# Binder design notes on a bacterial peroxiredoxin

The target was a peroxiredoxin from the candidate phyla of Bacteria.

Target sequence: MSGGAGVSGEAGSVPDTAPVVVLISADPRRSHRANEAMRIGLGVVAGENDVTFVLTGPGVHLLDADTDELVDGDDIARFRANLRALGIPFHVEADAIPSDADWNADRHEVVPITRERIAELVRQGRRFLAF

Starting binder: PINVEILIFAPSKKYEDELRKILKEEGLPGIKLTVYSSEYYKEDPYSEEEIIKMFKNALSLLN

In silico complex, binder last:
């Protein structure tokens, strides 16, 4: 049983079905952190955990249509396609969405949310991965 | 109290002491911090200051 140090079943005594929040704020135009967040987040999905991907600030550029302008853009395009195939949306800070017509021109599923709602999602999650 | 694990991926474990100091100063006793390091992040242009800023921003969502 969890709570008994010598009898705990595993390090993660938190239920595996608890949601995991992947917060992506790093700018994919200058850093590979956003791509790494995608790679790790898909690994968490493969581990049968519920994952919520949240894009904030410059992290919203993960959905730029011109992936040639992104660090590791070919990988980003592939990871976005995998998430689409799984029906997994991106939660995107509404105030950070660019007015650029090319933003999300590939029409990935987006749930616009406020910073207040992001805070709620983070507090409800079992694990909070920040990139 | 919040019961959440924060995972930070950084160029090295040398940041861990500073991040734990910041966490303690914020007074969030229910937060567990785990710092991962890998050679992958050693090529990231993000500086120590930018990783600290990202961490502080993440903590602000938990207040």
């Amino acid at each position: 049983m969890s709570g008994g140090a010598g009898v705990s079943g595993e390090a993660g005594s938190v239920p595996d079905t608890a949601p995991v929040v992947v917060l992506i704020s790093a700018d994919p135009r200058r850093s590979h952190r956003a791509n790494e967040a995608m790679r790790i987040g898909l690994g968490v999905v493969a581990g049968e955990n519920d994952v919520t991907f949240v894009l904030t600030g410059p992290g919203v550029h993960l959905l730029d249509a011109d992936t040639d302008e992104l660090v590791d853009g070919d990988d980003i395009a592939r990871f976005r396609a995998n998430l689409r195939a799984l029906g997994i949306p991106f939660h995107v800070e509404a105030d950070a969405i660019p007015s650029d017509a090319d933003w999300n021109a590939d029409r990935h599923e987006v749930v616009p949310i406020t910073r207040e709602r992001i805070a709620e999602l983070v507090r409800q999650g079992r694990r909070f991965l920040a990139f | 109290p919040i019961n959440v694990e924060i995972l930070i991926f950084a160029p090295s474990k040398k940041y861990e002491d500073e991040l734990r100091k910041i966490l303690k100063e914020e007074g969030l006793p229910g937060i567990k911090l785990t710092v991962y390091s890998s050679e992958y992040y050693k090529e990231d242009p993000y500086s120590e200051e930018e990783i600290i800023k990202m961490f502080k921003n993440a903590l602000s969502l938990l207040n």

All structures and effects on binding here were computed, not measured, and reflect how a prediction rated each interface.

## The binder's loops and first strand

The first mutant had isoleucine in place of Glu43, and predicted binding was essentially unchanged. Either side chain only grazed target His32. Nearby, binder Tyr40 lost its hydrogen bonds to target His32 and Asp72 at no evident net cost. The starting design remained the parent.

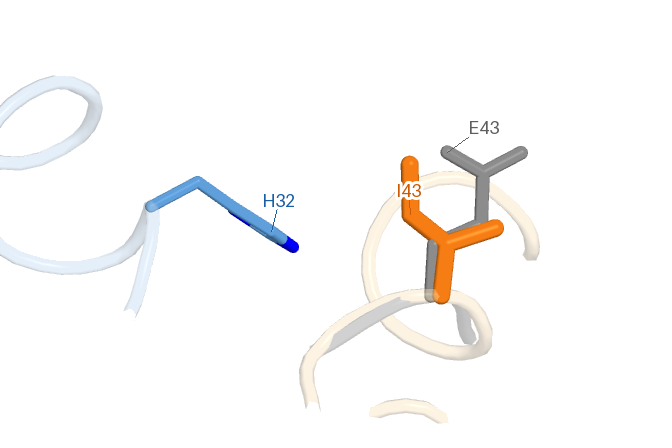
Isoleucine in place of Glu43 beside target His32, with the old side chain gray, the new one orange and target residues blue. These views use one predicted model apiece and draw its polar contacts as dashes; the description keeps to bonds found in a majority of the models.

With asparagine in place of both Phe9 and Asp44, the next mutant came out far behind in the prediction and was dropped. Phe9 had rested against target Ile40 and Phe131, while Asp44 had hydrogen-bonded to target Ser31 and touched His32 and Arg33. The mutant could not be placed reliably. Losing a hydrophobic ring or a negative charge near arginine could each have mattered.

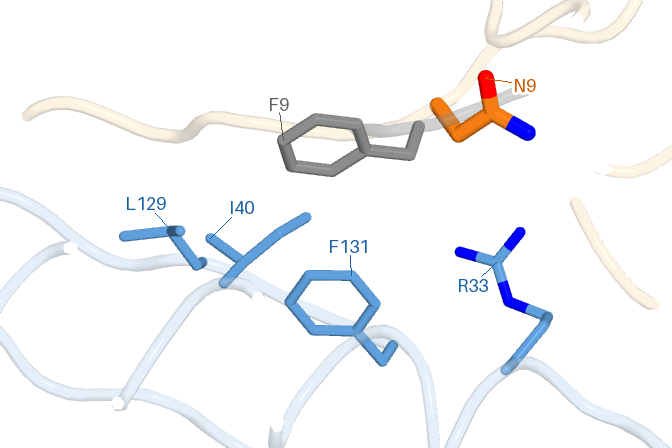
Asparagine in place of Phe9, laid onto the parent's pose, near target Arg33, Ile40, Leu129 and Phe131.

Glycine in place of Ala10 was expected to help, and this mutant became the parent. Neither residue touched the target consistently, but the binder shifted: Glu5 traded backbone pairing with target Arg126 for Ala130, and the Leu7 backbone reached target Arg33. Glycine's flexibility may have let the strand settle differently.

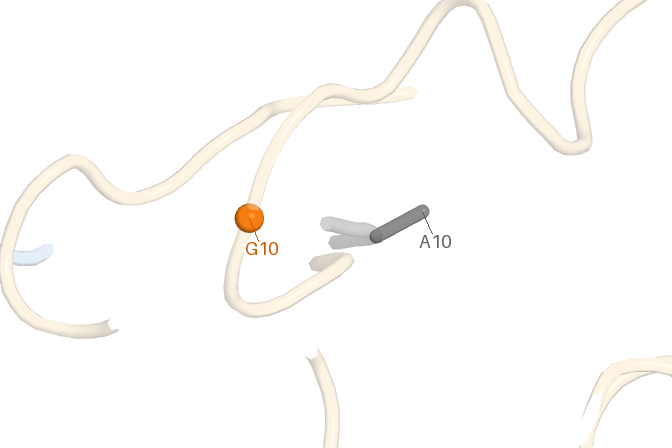
Glycine in place of Ala10, with the old binder laid onto the new pose and no target residue close enough to draw.

Glutamate in place of Ile6, together with threonine in place of Ile8, made predicted binding much stronger, and both were carried forward. The isoleucines had hardly reached the target. After another shift, Glu6 paired its backbone with target Arg126 and Phe128 and formed a salt bridge to Arg127. Thr8 continued the pairing with target Phe128 and Ala130, and binder Asn3 engaged target Arg123 and Gln124. Glu5 gave up its salt bridge, so the strand had apparently slid into a more favorable register.

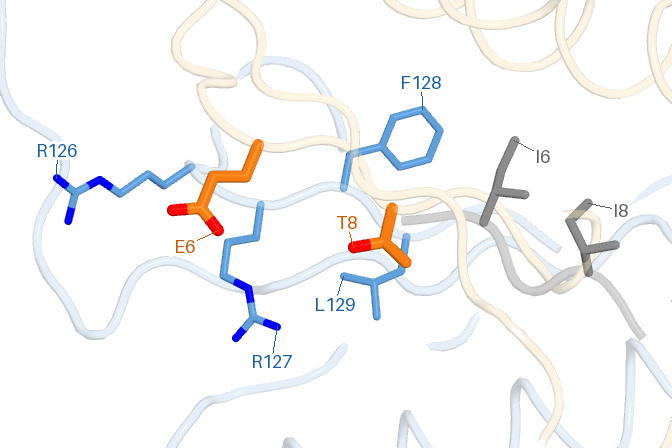
Glutamate in place of Ile6 and threonine in place of Ile8 along target Arg126 to Leu129, with the old binder laid onto the new pose.

A mutant with tyrosine in place of Ser12 was expected to be a much weaker binder and was discarded. The small loop serine had just brushed target Arg33, and the mutant had no dependable pose. Crowding by the ring is plausible, though no contacts were available to show it.

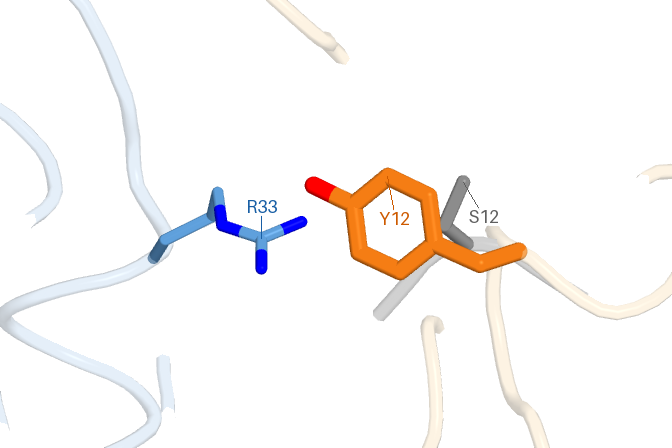
Tyrosine in place of Ser12 near target Arg33, laid onto the parent's pose.

Alanine in place of Pro11 was predicted to stabilize the complex, giving a new parent. Proline had leaned on target Arg33 and hydrogen-bonded to it through the backbone, whereas alanine scarcely touched it. The benefit was probably indirect: binder Ser38 replaced Tyr36 as a hydrogen-bond partner of target Glu36, and binder Tyr40 and Tyr41 settled against target His32 and Arg33, respectively.

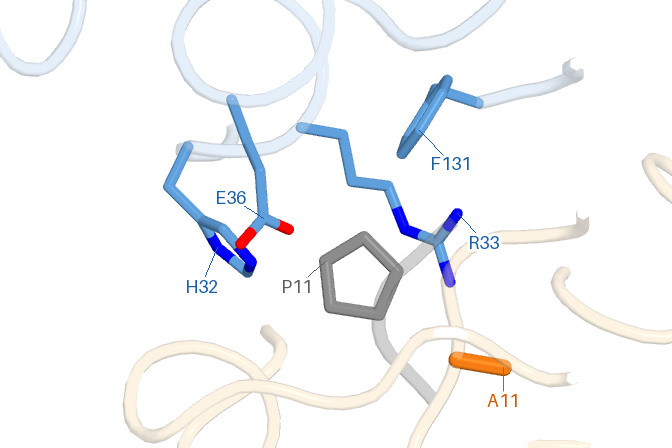
Alanine in place of Pro11, near target His32, Arg33, Glu36 and Phe131.

Putting isoleucine back in place of Glu6 left the mutant far behind in the prediction, so glutamate stayed. Position 6 lost its backbone pairing and its contact with target Arg127. The binder moved, Glu5 reclaimed the salt bridge, and Asn3 let go of target Arg123 and Gln124. This suggests that an acid at position 6, facing the arginine, helped set the strand's register.

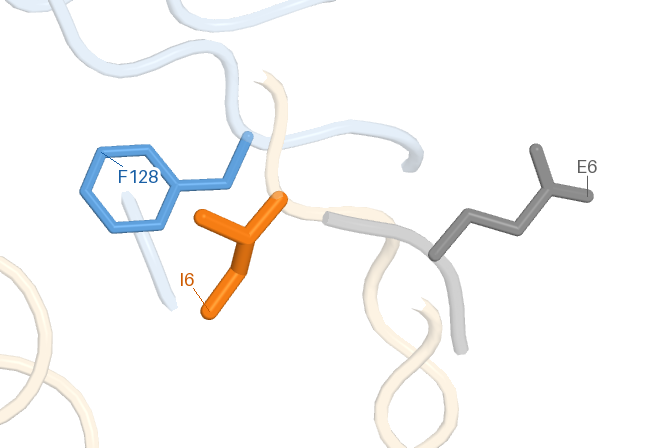
Isoleucine in place of Glu6 near target Phe128, with the old binder laid onto the new pose.

Isoleucine in place of Thr8, combined with leucine in place of Tyr36, made no real difference to predicted binding, and the parent stood. Ile8 kept threonine's backbone bonds and its packing against target Leu129, so the hydroxyl seemed dispensable. Leu36, on the second strand, still touched target Ile40 but exchanged target Glu36 for Phe131.

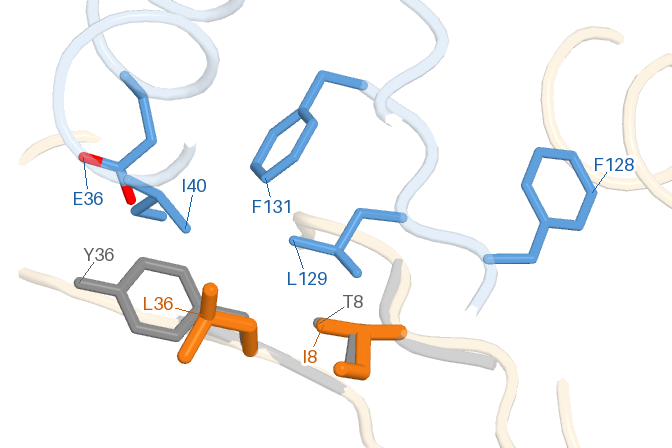
Isoleucine in place of Thr8 and leucine in place of Tyr36, with target Glu36, Ile40, Phe128, Leu129 and Phe131.

## The binder's helices and N-terminal segment

Lysine in place of Arg20 came out level in the prediction and was not kept. This first-helix position had no lasting target contact with either residue, and the charge was conserved.

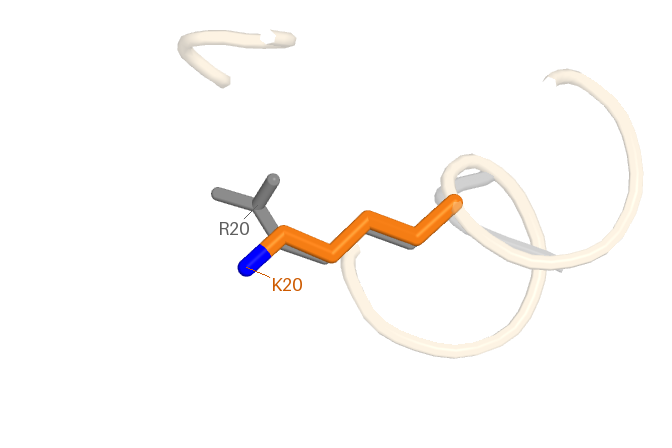
Lysine in place of Arg20, with no target residue close enough to draw.

Lysine in place of Glu48 was likewise expected neither to help nor to hurt. It reversed a charge on the second helix, but neither side chain engaged the target. The parent was retained.

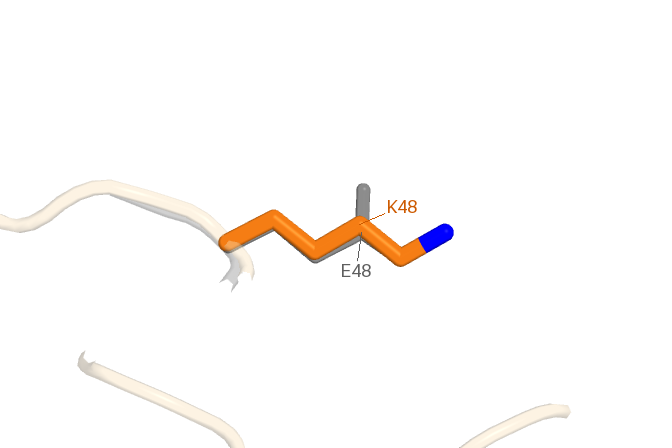
Lysine in place of Glu48, with no target residue close enough to draw.

Serine in place of Asn3 and phenylalanine in place of Gly10 were together predicted to destabilize the complex, and were dropped. Ser3 hydrogen-bonded to the target backbone from Arg123 to Gly125 but lacked asparagine's packing against Val14 and Gln124. Phe10 kept glycine's backbone bonds and reached target Ile40, Leu129 and Phe131, while binder Tyr36 lost target Glu36 and Ile40. The new ring may have displaced the tyrosine, but neither change was tested alone.

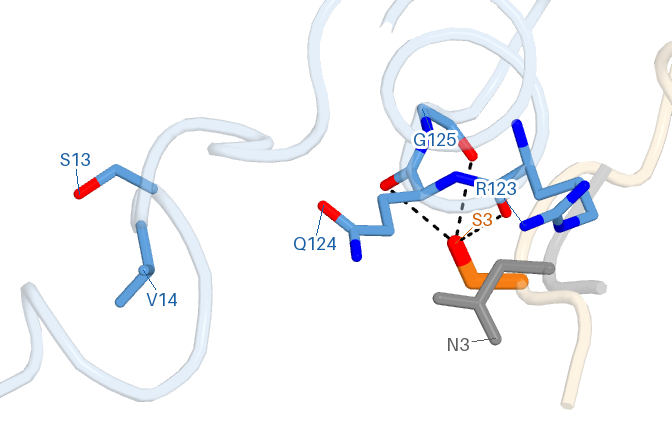
Serine in place of Asn3, with target Ser13, Val14, Arg123, Gln124 and Gly125.

Predicted binding held steady with methionine in place of Leu23, and the parent stayed. Both hydrophobic residues lay away from the target, on the first helix. Elsewhere, binder Glu6 went from packing against target Arg127 to forming a salt bridge with it.

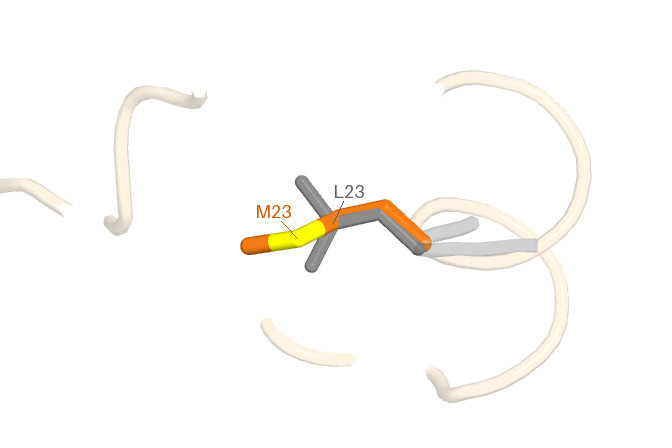
Methionine in place of Leu23, with no target residue close enough to draw.

## The hydrophobic contacts from target Ile40 to Phe131

Phenylalanine in place of Leu7 tied with the parent in the prediction and was set aside. Both side chains lay against target Phe128, so leucine apparently already supplied what that contact needed.

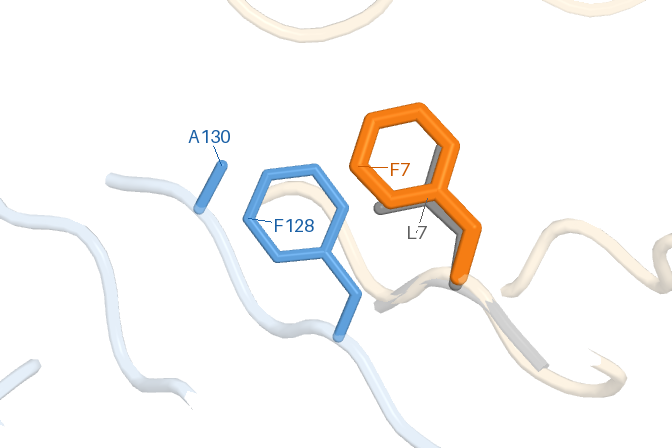
Phenylalanine in place of Leu7, near target Phe128 and Ala130.

Leucine in place of Tyr36, this time alone, left predicted binding about the same and was not adopted. It again kept target Ile40 and traded Glu36 for Phe131. Since the earlier double mutant was also neutral, isoleucine and threonine looked interchangeable at binder position 8.

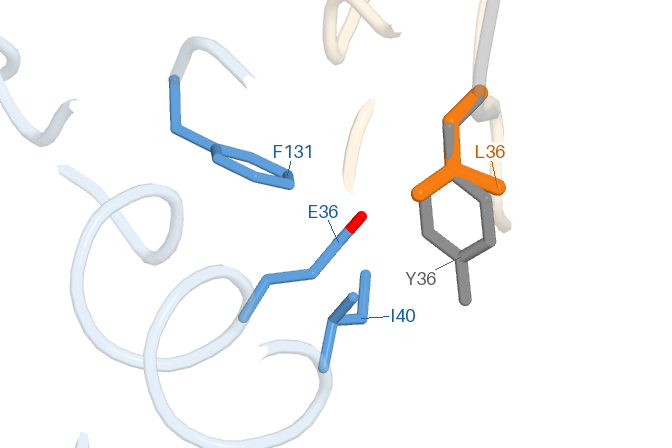
Leucine in place of Tyr36, with target Glu36, Ile40 and Phe131.

Leucine in place of Thr8 plus glutamine in place of Glu50 had no clear predicted effect, leaving the parent in place. Leu8 preserved the strand pairing and added target Phe131 to its contact with Leu129. Uncharged Gln50 lost the salt bridge to target Arg30. A gain may have offset a loss, or both may have mattered little.

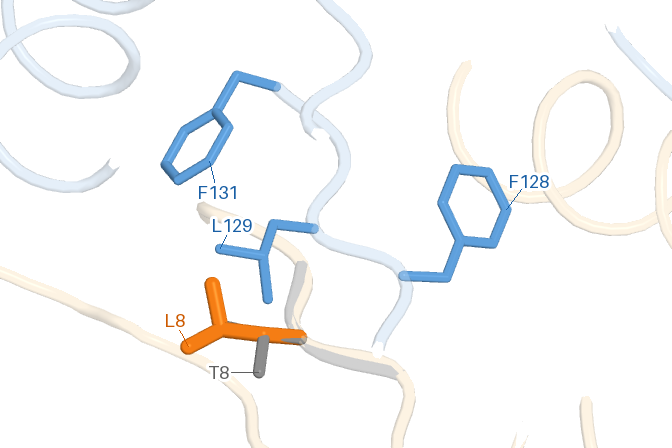
Leucine in place of Thr8, with target Phe128, Leu129 and Phe131.

Valine in place of Tyr40 with aspartate in place of Leu61 was expected to hurt, and neither was kept. Val40 still touched target His32 and added Glu36, though binder Tyr41 lost His32. Leu61 had nestled among target Leu23, Arg115, Ile118 and Ala119, whereas Asp61 touched only Ala119 and Val122. A charge in that largely hydrophobic patch was the likelier culprit, but the changes were not separated.

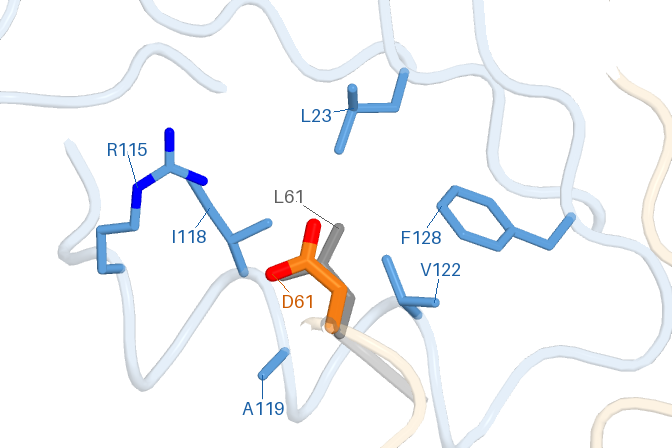
Aspartate in place of Leu61, with target Leu23, Arg115, Ile118, Ala119, Val122 and Phe128.

## The whole interface

The best design carried Glu6, Thr8, Gly10 and Ala11. It came out far ahead of the start in the prediction, with a confidently modelled interface.

Final binder: PINVEELTFGASKKYEDELRKILKEEGLPGIKLTVYSSEYYKEDPYSEEEIIKMFKNALSLLN

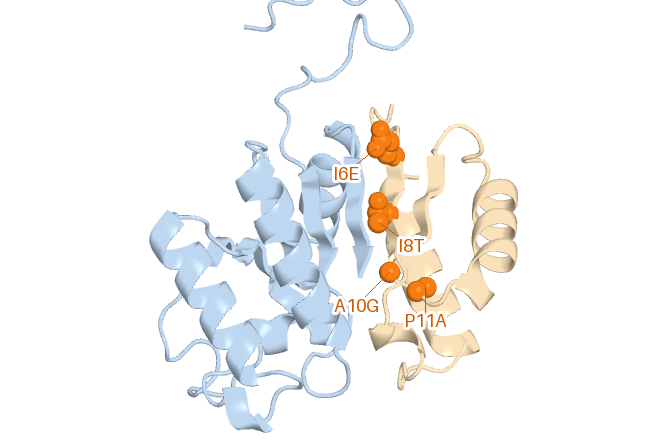
The final complex, with the target pale blue, the binder pale orange and side chains that differ from the start as orange spheres.

The predictions favored a binder strand paired with the target backbone at Arg126, Phe128 and Ala130, with glutamate at position 6 facing target Arg127. Position 7 accepted leucine or phenylalanine, position 8 threonine, isoleucine or leucine, and position 36 tyrosine or leucine. Small residues were preferred at positions 10 to 12, where the strand ended near target Arg33.

Around that strand, the favored design kept Asn3 by target Arg123 and Gln124, tyrosines 40, 41 and 46 around target His32 and Arg33, Asp44 in a salt bridge with that arginine, and hydrophobic Leu61 against target Leu23 and Ile118. Not all of these were tested, and none singly.

The predictions argued most clearly against isoleucine at position 6 and tyrosine at position 12. On the weaker evidence of double mutants, they also discouraged asparagine at 9 or 44, phenylalanine at 10 and aspartate at 61.